Design review of a minibinder for Thermotoga TM_1000

The target was the UPF0332 protein TM_1000 from Thermotoga.

Target sequence: MNEKEKIIEYWRRRARECLDDAKLLLKNERLHSAVNRIYYALFYQVSALLLAKGLSFSKHSGVLAAFNREFVKTGKVNKELGKFYNRMFEHRKTGDYGELVEFEEENVKDWIRKAEGFLDAIEKLIEDLKRA

Starting binder sequence: MSDSSPESERNRERREMYRMFESIIQDEMKDLKKEMKAARDDPEVYRRLRERYKEAREAFKIYKALRKE

This is the structural model for those sequences.
């Protein structure tokens, strides 16, 4: 396994770990921390996908832009998944600058479920790129 | 632009890949440290986040060194 493939596998593993951590945080009513973990789960998985296409970015906004350009706008990723990533990106950003945002436990629970589906969908794309 | 050989391109791509890795993990470490401070009263959560922080810090050190060759 070359260095690029090792990093892709590291990101995929971290993505799943972040979701597991989000579940623990939700259980302990730490909603802001849980949302942060959800975002990182999506972010790591998308970063793995982009790296599988040979693209890398040092900024969160660069990853967002490339994901939308290469996968969402082309129809390779369902528009609703792209919208979900954008939403989690904004929630993470708001948490950094505005501590006044209140999250609801039921919404965070929903977002964890959507994140699992998101990771699965992106995983299939990564596997397809490996075969191509 | 002065160096477009296949080997130089692979080295640039390698360094950019490691720079991305380093930068992303550094941001996560900052967030984890903040989350740990907030969870000091919850040993189960604190221990889990501390484990993640330690793992991230180790990865950061390794890939920072590799980026510098």

All structures and binding changes described here were predicted by computation, and none was observed in an experiment.

The first design made the mutation V45L in helix 2 of the starting binder, which served as the initial baseline. The predicted effect on affinity was detrimental. Val45 had rested against target Asn28, whereas leucine met target Leu25, and binder Ala39 lost its contact with target Arg30. The longer side chain may have nudged this end of the binder out of position.

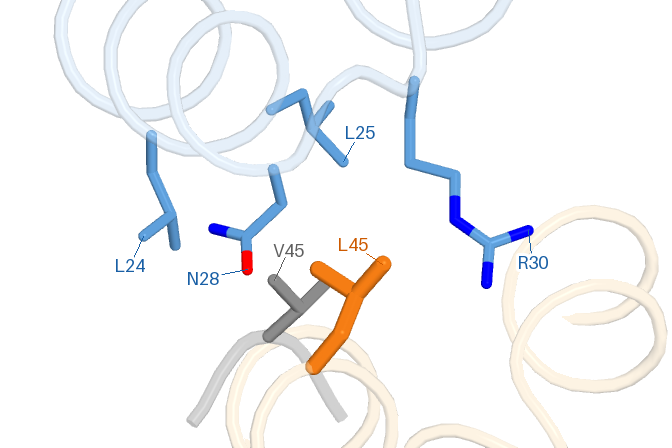
V45L is shown with the old side chain in gray, the new one in orange, and target Leu24, Leu25, Asn28 and Arg30 in blue. Dashes in these pictures mark polar contacts in a single prediction; the text follows the consensus of the predictions, so the two can differ.

The binder bearing R52Y, in helix 2, was predicted to engage the target far less tightly than the baseline did. Arg52 had lain against target Glu17 and Asp21, forming a salt bridge with the latter despite the like charge of target Arg14 nearby. With tyrosine, no reliable bound arrangement emerged. Losing a positive charge beside two acids was a plausible cause.

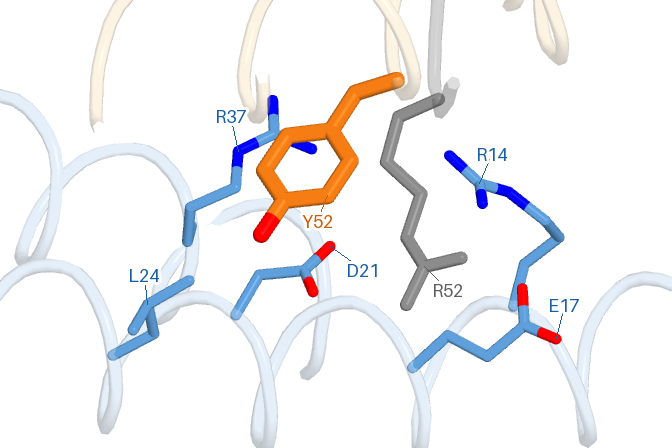
R52Y is shown with target Arg14, Glu17, Asp21, Leu24 and Arg37.

My read on M20Y, in helix 1, was that it made no real difference to predicted affinity. Met20 had touched target Trp11, Ser56 and Phe57. Tyrosine kept Phe57 and exchanged the others for Ser58 and Val63, while binder Glu55 gained a salt bridge to target Arg14. The gains and losses apparently cancelled, and the mutation was not kept.

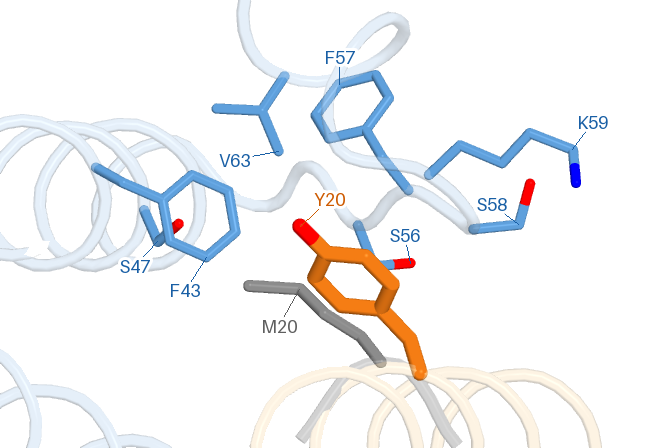
M20Y is shown with target residues including Ser56, Phe57, Ser58 and Val63.

The F21W variant was expected to bind the target less avidly than the baseline. Phe21, in helix 1, had nestled among target Ile7, Tyr10 and Trp11. Tryptophan lost the Trp11 contact, suggesting that its larger ring fitted this hydrophobic patch less well. A new salt bridge from binder Lys34 to target Asp96 did not make up the difference.

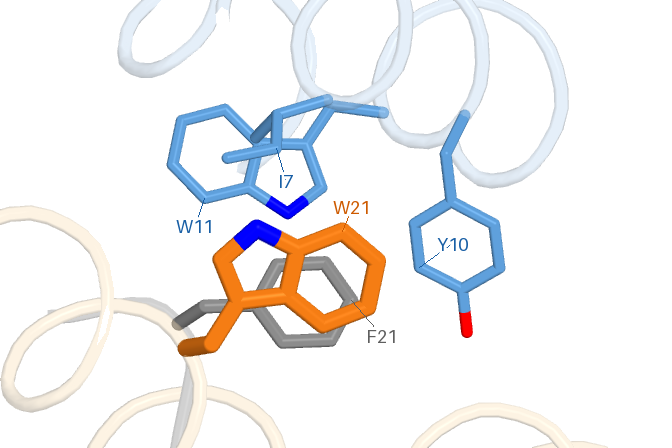
F21W is shown with target Ile7, Tyr10 and Trp11.

As for A38I, near the end of helix 1, the modelled binder held the target much as the baseline did. A backbone hydrogen bond from Ala38 to target Arg30 gave way to a glancing contact, and binder Ala39 also parted from Arg30. Binder Glu35 exchanged its salt bridge with target Arg37 for a hydrogen bond to target Ser33. The added hydrophobic bulk found little to cover, and alanine stayed.

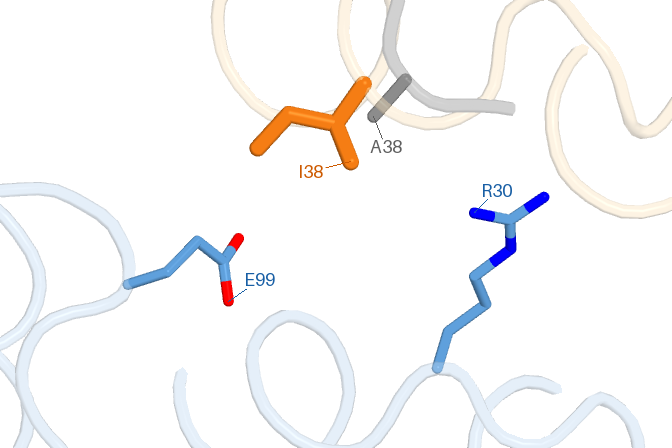
A38I is shown with target Arg30 and Glu99.

For predicted binding to the target, A39K was very harmful. Ala39, at the end of helix 1, had sat directly against target Arg30. The lysine design gave no trustworthy model of the complex, so there were no new contacts to inspect. A long, positive side chain beside an arginine could have brought both crowding and repulsion.

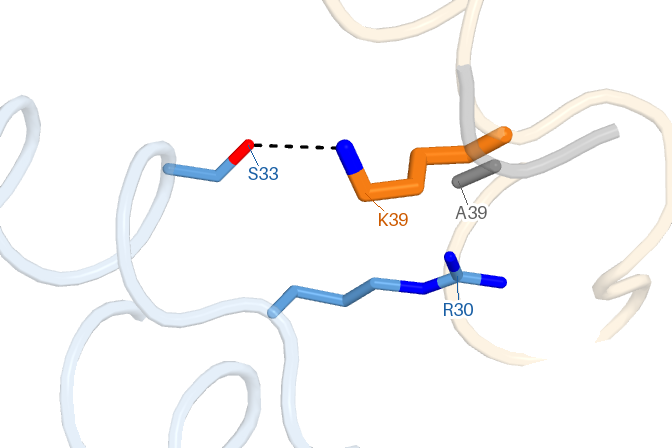
A39K is shown with target Arg30 and Ser33.

The computed effect of A59T on affinity was beneficial, and this design became the baseline. Both alanine and threonine at this helix 2 position lay against target Tyr10. Elsewhere, binder Ile24 reached target Ser58, and binder Asp27 lost its hydrogen bond to target His60. Threonine's extra methyl and hydroxyl groups may have suited a tyrosine, which is also partly hydrophobic and partly polar, but the contacts did not settle the reason.

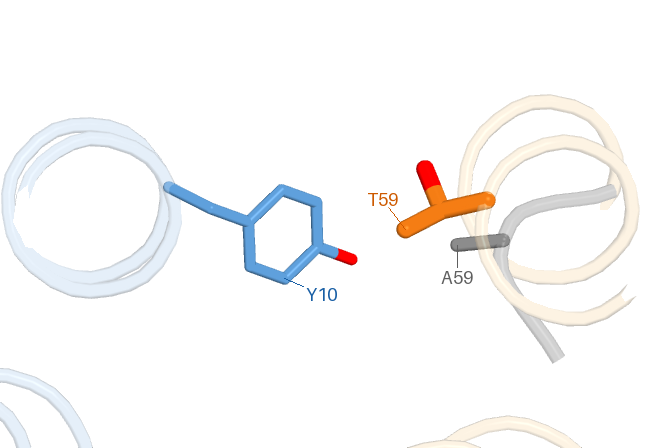
A59T is shown with target Tyr10.

The binder bearing L66A was modelled as engaging the target about as tightly as the new baseline did. Leu66, late in helix 2, had only grazed target Glu3, and alanine made no lasting contact. Some helix 1 interactions shifted, including the return of the hydrogen bond from binder Asp27 to target His60. Position 66 seemed peripheral to the interface, and leucine was retained.

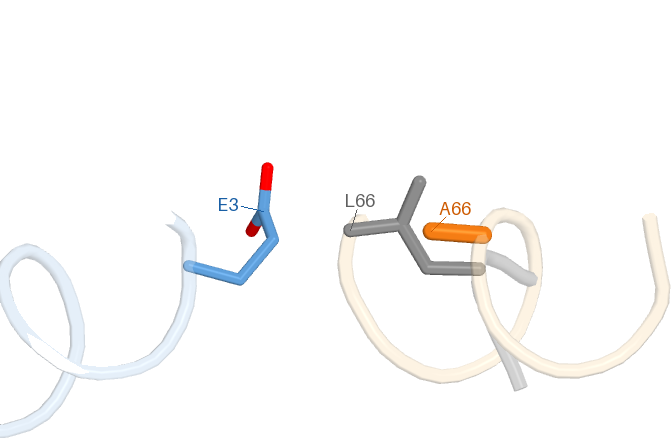
L66A is shown with target Glu3.

I read the prediction for L32S, in helix 1, as a probable loss in affinity. Leucine and serine each only brushed target Arg37, and the sole change elsewhere was added packing between binder Glu35 and target Ser33, so the contacts did not explain the result. Serine favors helices less than leucine does and may have weakened the binder's own structure.

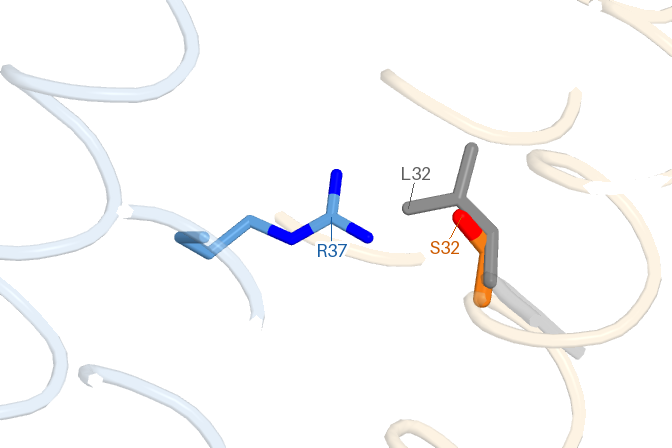
L32S is shown with target Arg37.

The R52N variant was predicted to bind far less avidly than the baseline. In this baseline, Arg52 formed salt bridges with both target Glu17 and Asp21. The shorter, neutral asparagine managed only a hydrogen bond to Asp21, and binder Asp42 also lost its salt bridge to target Arg30. Together with the tyrosine result, this suggested that the acidic patch needed arginine's charge and reach, beyond mere polarity.

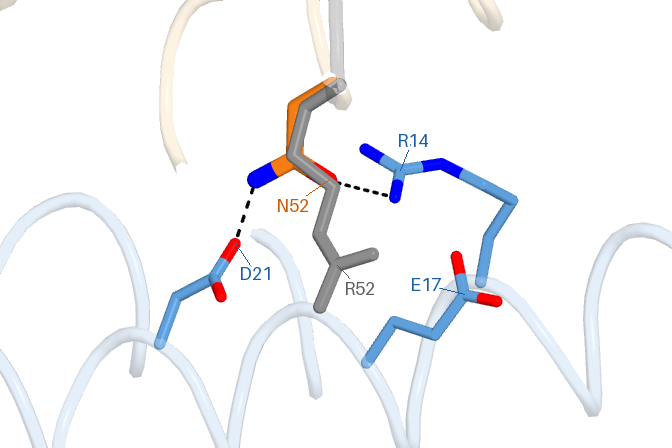
R52N is shown with target Arg14, Glu17 and Asp21.

With E28I in the middle of helix 1, the binder was expected to hold the target more loosely. Glu28 had made salt bridges to target Arg14 and Arg37 and a hydrogen bond to target Tyr44. Isoleucine lay against target Tyr40 and Tyr44 but could form none of those bonds. Binder Glu55 picked up a salt bridge to target Arg14, yet this and the hydrophobic contact apparently could not replace the well-placed carboxylate.

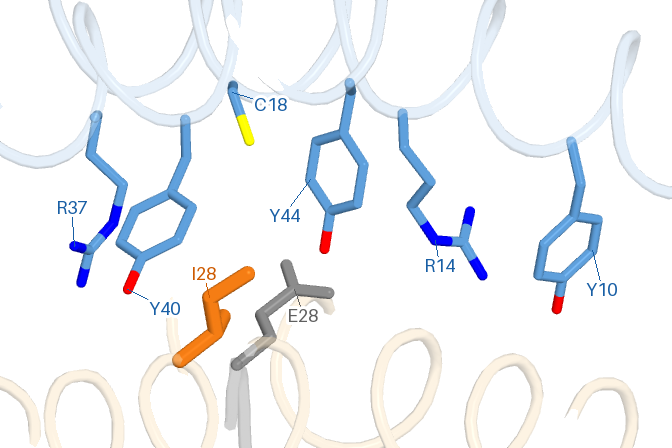
E28I is shown with target residues including Arg14, Arg37, Tyr40 and Tyr44.

For binding to the target, R52Y on the baseline carrying A59T was predicted to be severely harmful. It removed the arginine that paired with target Glu17 and Asp21, and once again the binder could not be placed on the target with any certainty. The improvement at binder position 59 evidently did not make Arg52 dispensable.

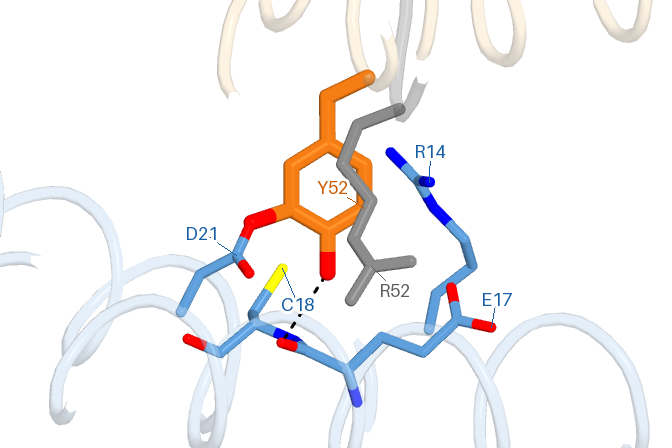
R52Y is shown with target Arg14, Glu17, Cys18 and Asp21.

The expected effect of F21P on affinity was detrimental. Of phenylalanine's target partners, Ile7, Tyr10 and Trp11, proline retained only Trp11. Binder Met17 also came away from target Ile7, and binder Ile24 from target Trp11, although binder Met20 now reached that tryptophan. Proline covers less surface and lacks the backbone amide hydrogen that a helix uses, so both packing and helix shape probably suffered.

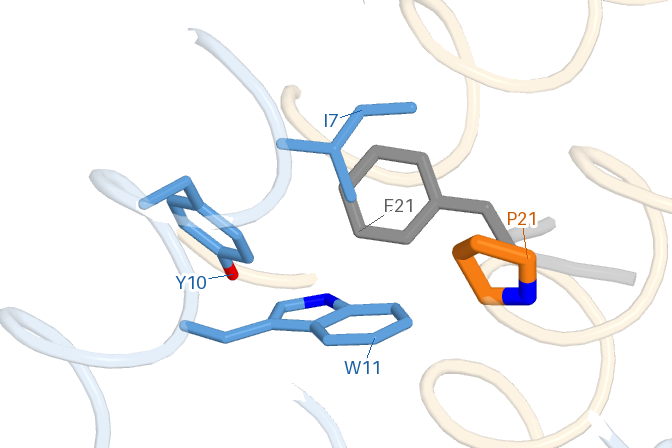
F21P is shown with target Ile7, Tyr10 and Trp11.

The binder bearing M20F was computed to engage the target less tightly than the baseline did. Met20 here lay along the target loop of Ser56, Phe57 and Ser58. Phenylalanine left Ser56 and spread onto target Phe43, Lys59, His60 and Val63. Meanwhile, binder Met17, Ile24 and Asp42 lost contacts with target Lys4, Ser58 and Arg30, respectively. The ring touched more of the target, but perhaps at the expense of the overall fit.

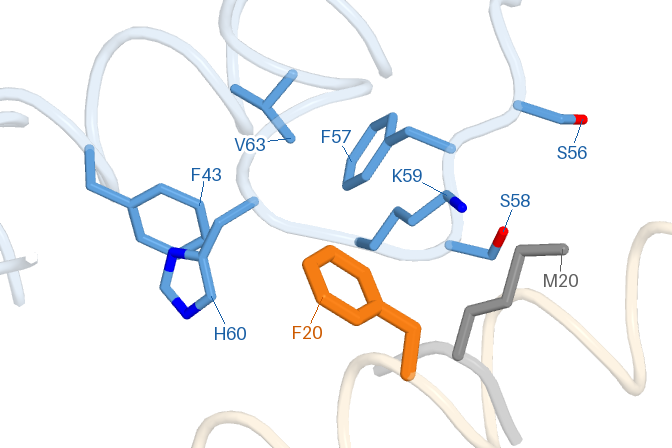
M20F is shown with target Phe43, Ser56 through His60, and Val63.

My read on the M20H prediction was a probable gain in affinity, and the mutation joined A59T in the baseline. Histidine preserved methionine's packing on target Ser56, Phe57 and Ser58 while adding hydrogen bonds to the Ser56 side chain and the backbones of Ser56 and Phe57. Binder Asp27 also regained its bond to target His60, though a few other contacts lapsed. Tyrosine and phenylalanine had both left Ser56 and formed no such bonds, so a compact polar ring seemed a better match for this loop.

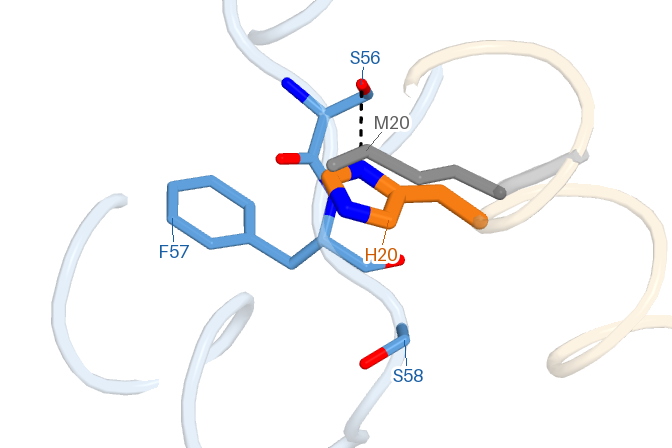
M20H is shown with target Ser56, Phe57 and Ser58.

The R48M variant was expected to bind about as well as the baseline. Arg48, in helix 2, had leaned on target Asp21 and Leu24, with a salt bridge to Asp21. Methionine gave up the bridge, kept both packing contacts and added target Leu25. The extra hydrophobic contact may have offset the lost charge, particularly with binder Arg52 still serving Asp21. The mutation was not carried forward.

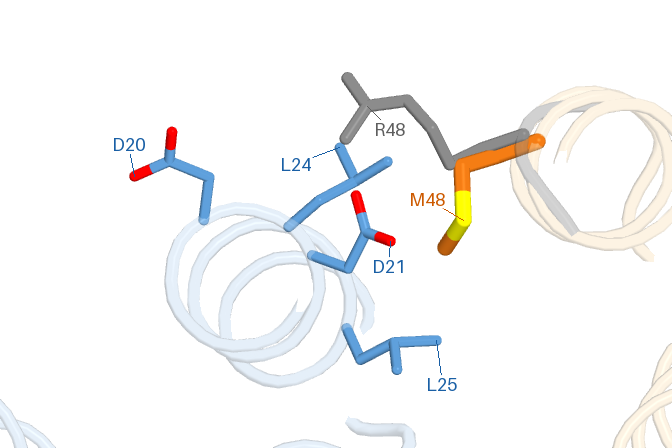
R48M is shown with target Asp20, Asp21, Leu24 and Leu25.

As for Y63W, in helix 2, the binder was predicted to hold the target more tightly, and the mutation was kept. Tyr63 had contacted target Ile7, whereas tryptophan settled against target Tyr10 and Trp11. Its broad ring plausibly suited this aromatic pair. The binder's own Arg14 also gained a salt bridge to target Glu3, which may have helped, while binder Arg52 lost its bridge to target Glu17 but kept the one to Asp21.

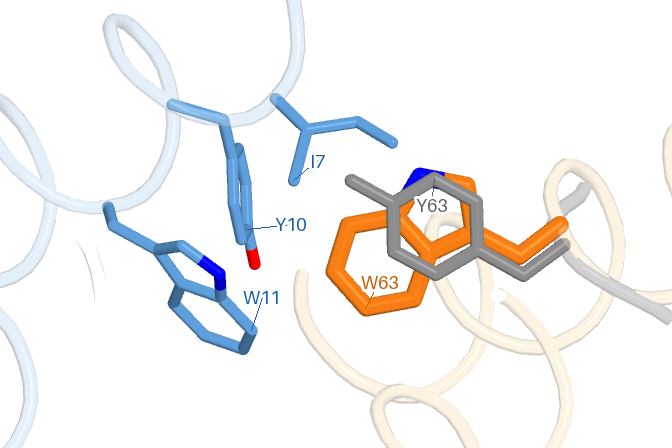
Y63W is shown with target Ile7, Tyr10 and Trp11.

The best design overall combined A59T, M20H and Y63W. It was predicted to bind far better than the starting binder, and its interface was modelled with confidence.

Final binder sequence: MSDSSPESERNRERREMYRHFESIIQDEMKDLKKEMKAARDDPEVYRRLRERYKEARETFKIWKALRKE

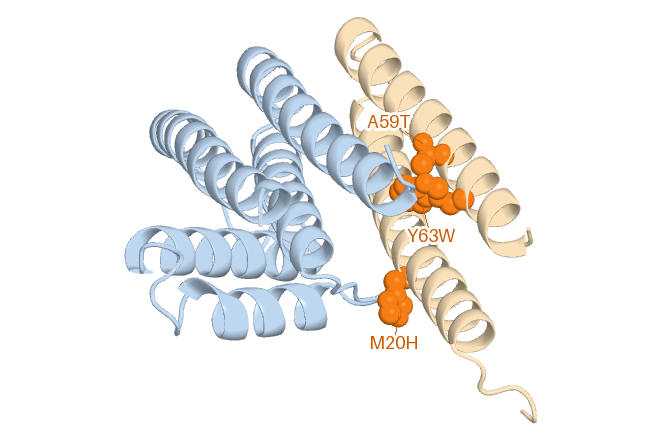
The whole final complex is shown with the target in pale blue, the binder in pale orange, and the side chains changed by M20H, A59T and Y63W as orange spheres.

Taken together, the predictions favored a binder that matched each part of the target with different chemistry. The hydrophobic patch at target Ile7, Tyr10 and Trp11 was best served by binder Phe21 and Trp63, supported by Thr59, which both packed against Tyr10 and hydrogen-bonded to it in the final model. The target loop from Ser56 to Ser58 preferred a small ring able to hydrogen-bond, supplied by binder His20. The charged sites called for an acid at binder position 28, facing target Arg14 and Arg37, and especially for arginine at binder position 52, facing target Glu17 and Asp21. Near target Asn28 and Arg30, the small side chains of binder Val45 and Ala39 fared better than the larger ones tried.

On the binder, the predictions argued against removing the charge at 28 or 52, placing lysine at 39 or leucine at 45, replacing Phe21 with tryptophan or proline, and putting phenylalanine at 20. They also favored keeping Leu32 despite its modest contact with the target. Binder positions 38, 48 and 66 each tolerated the one substitution tried there, but offered no predicted gain.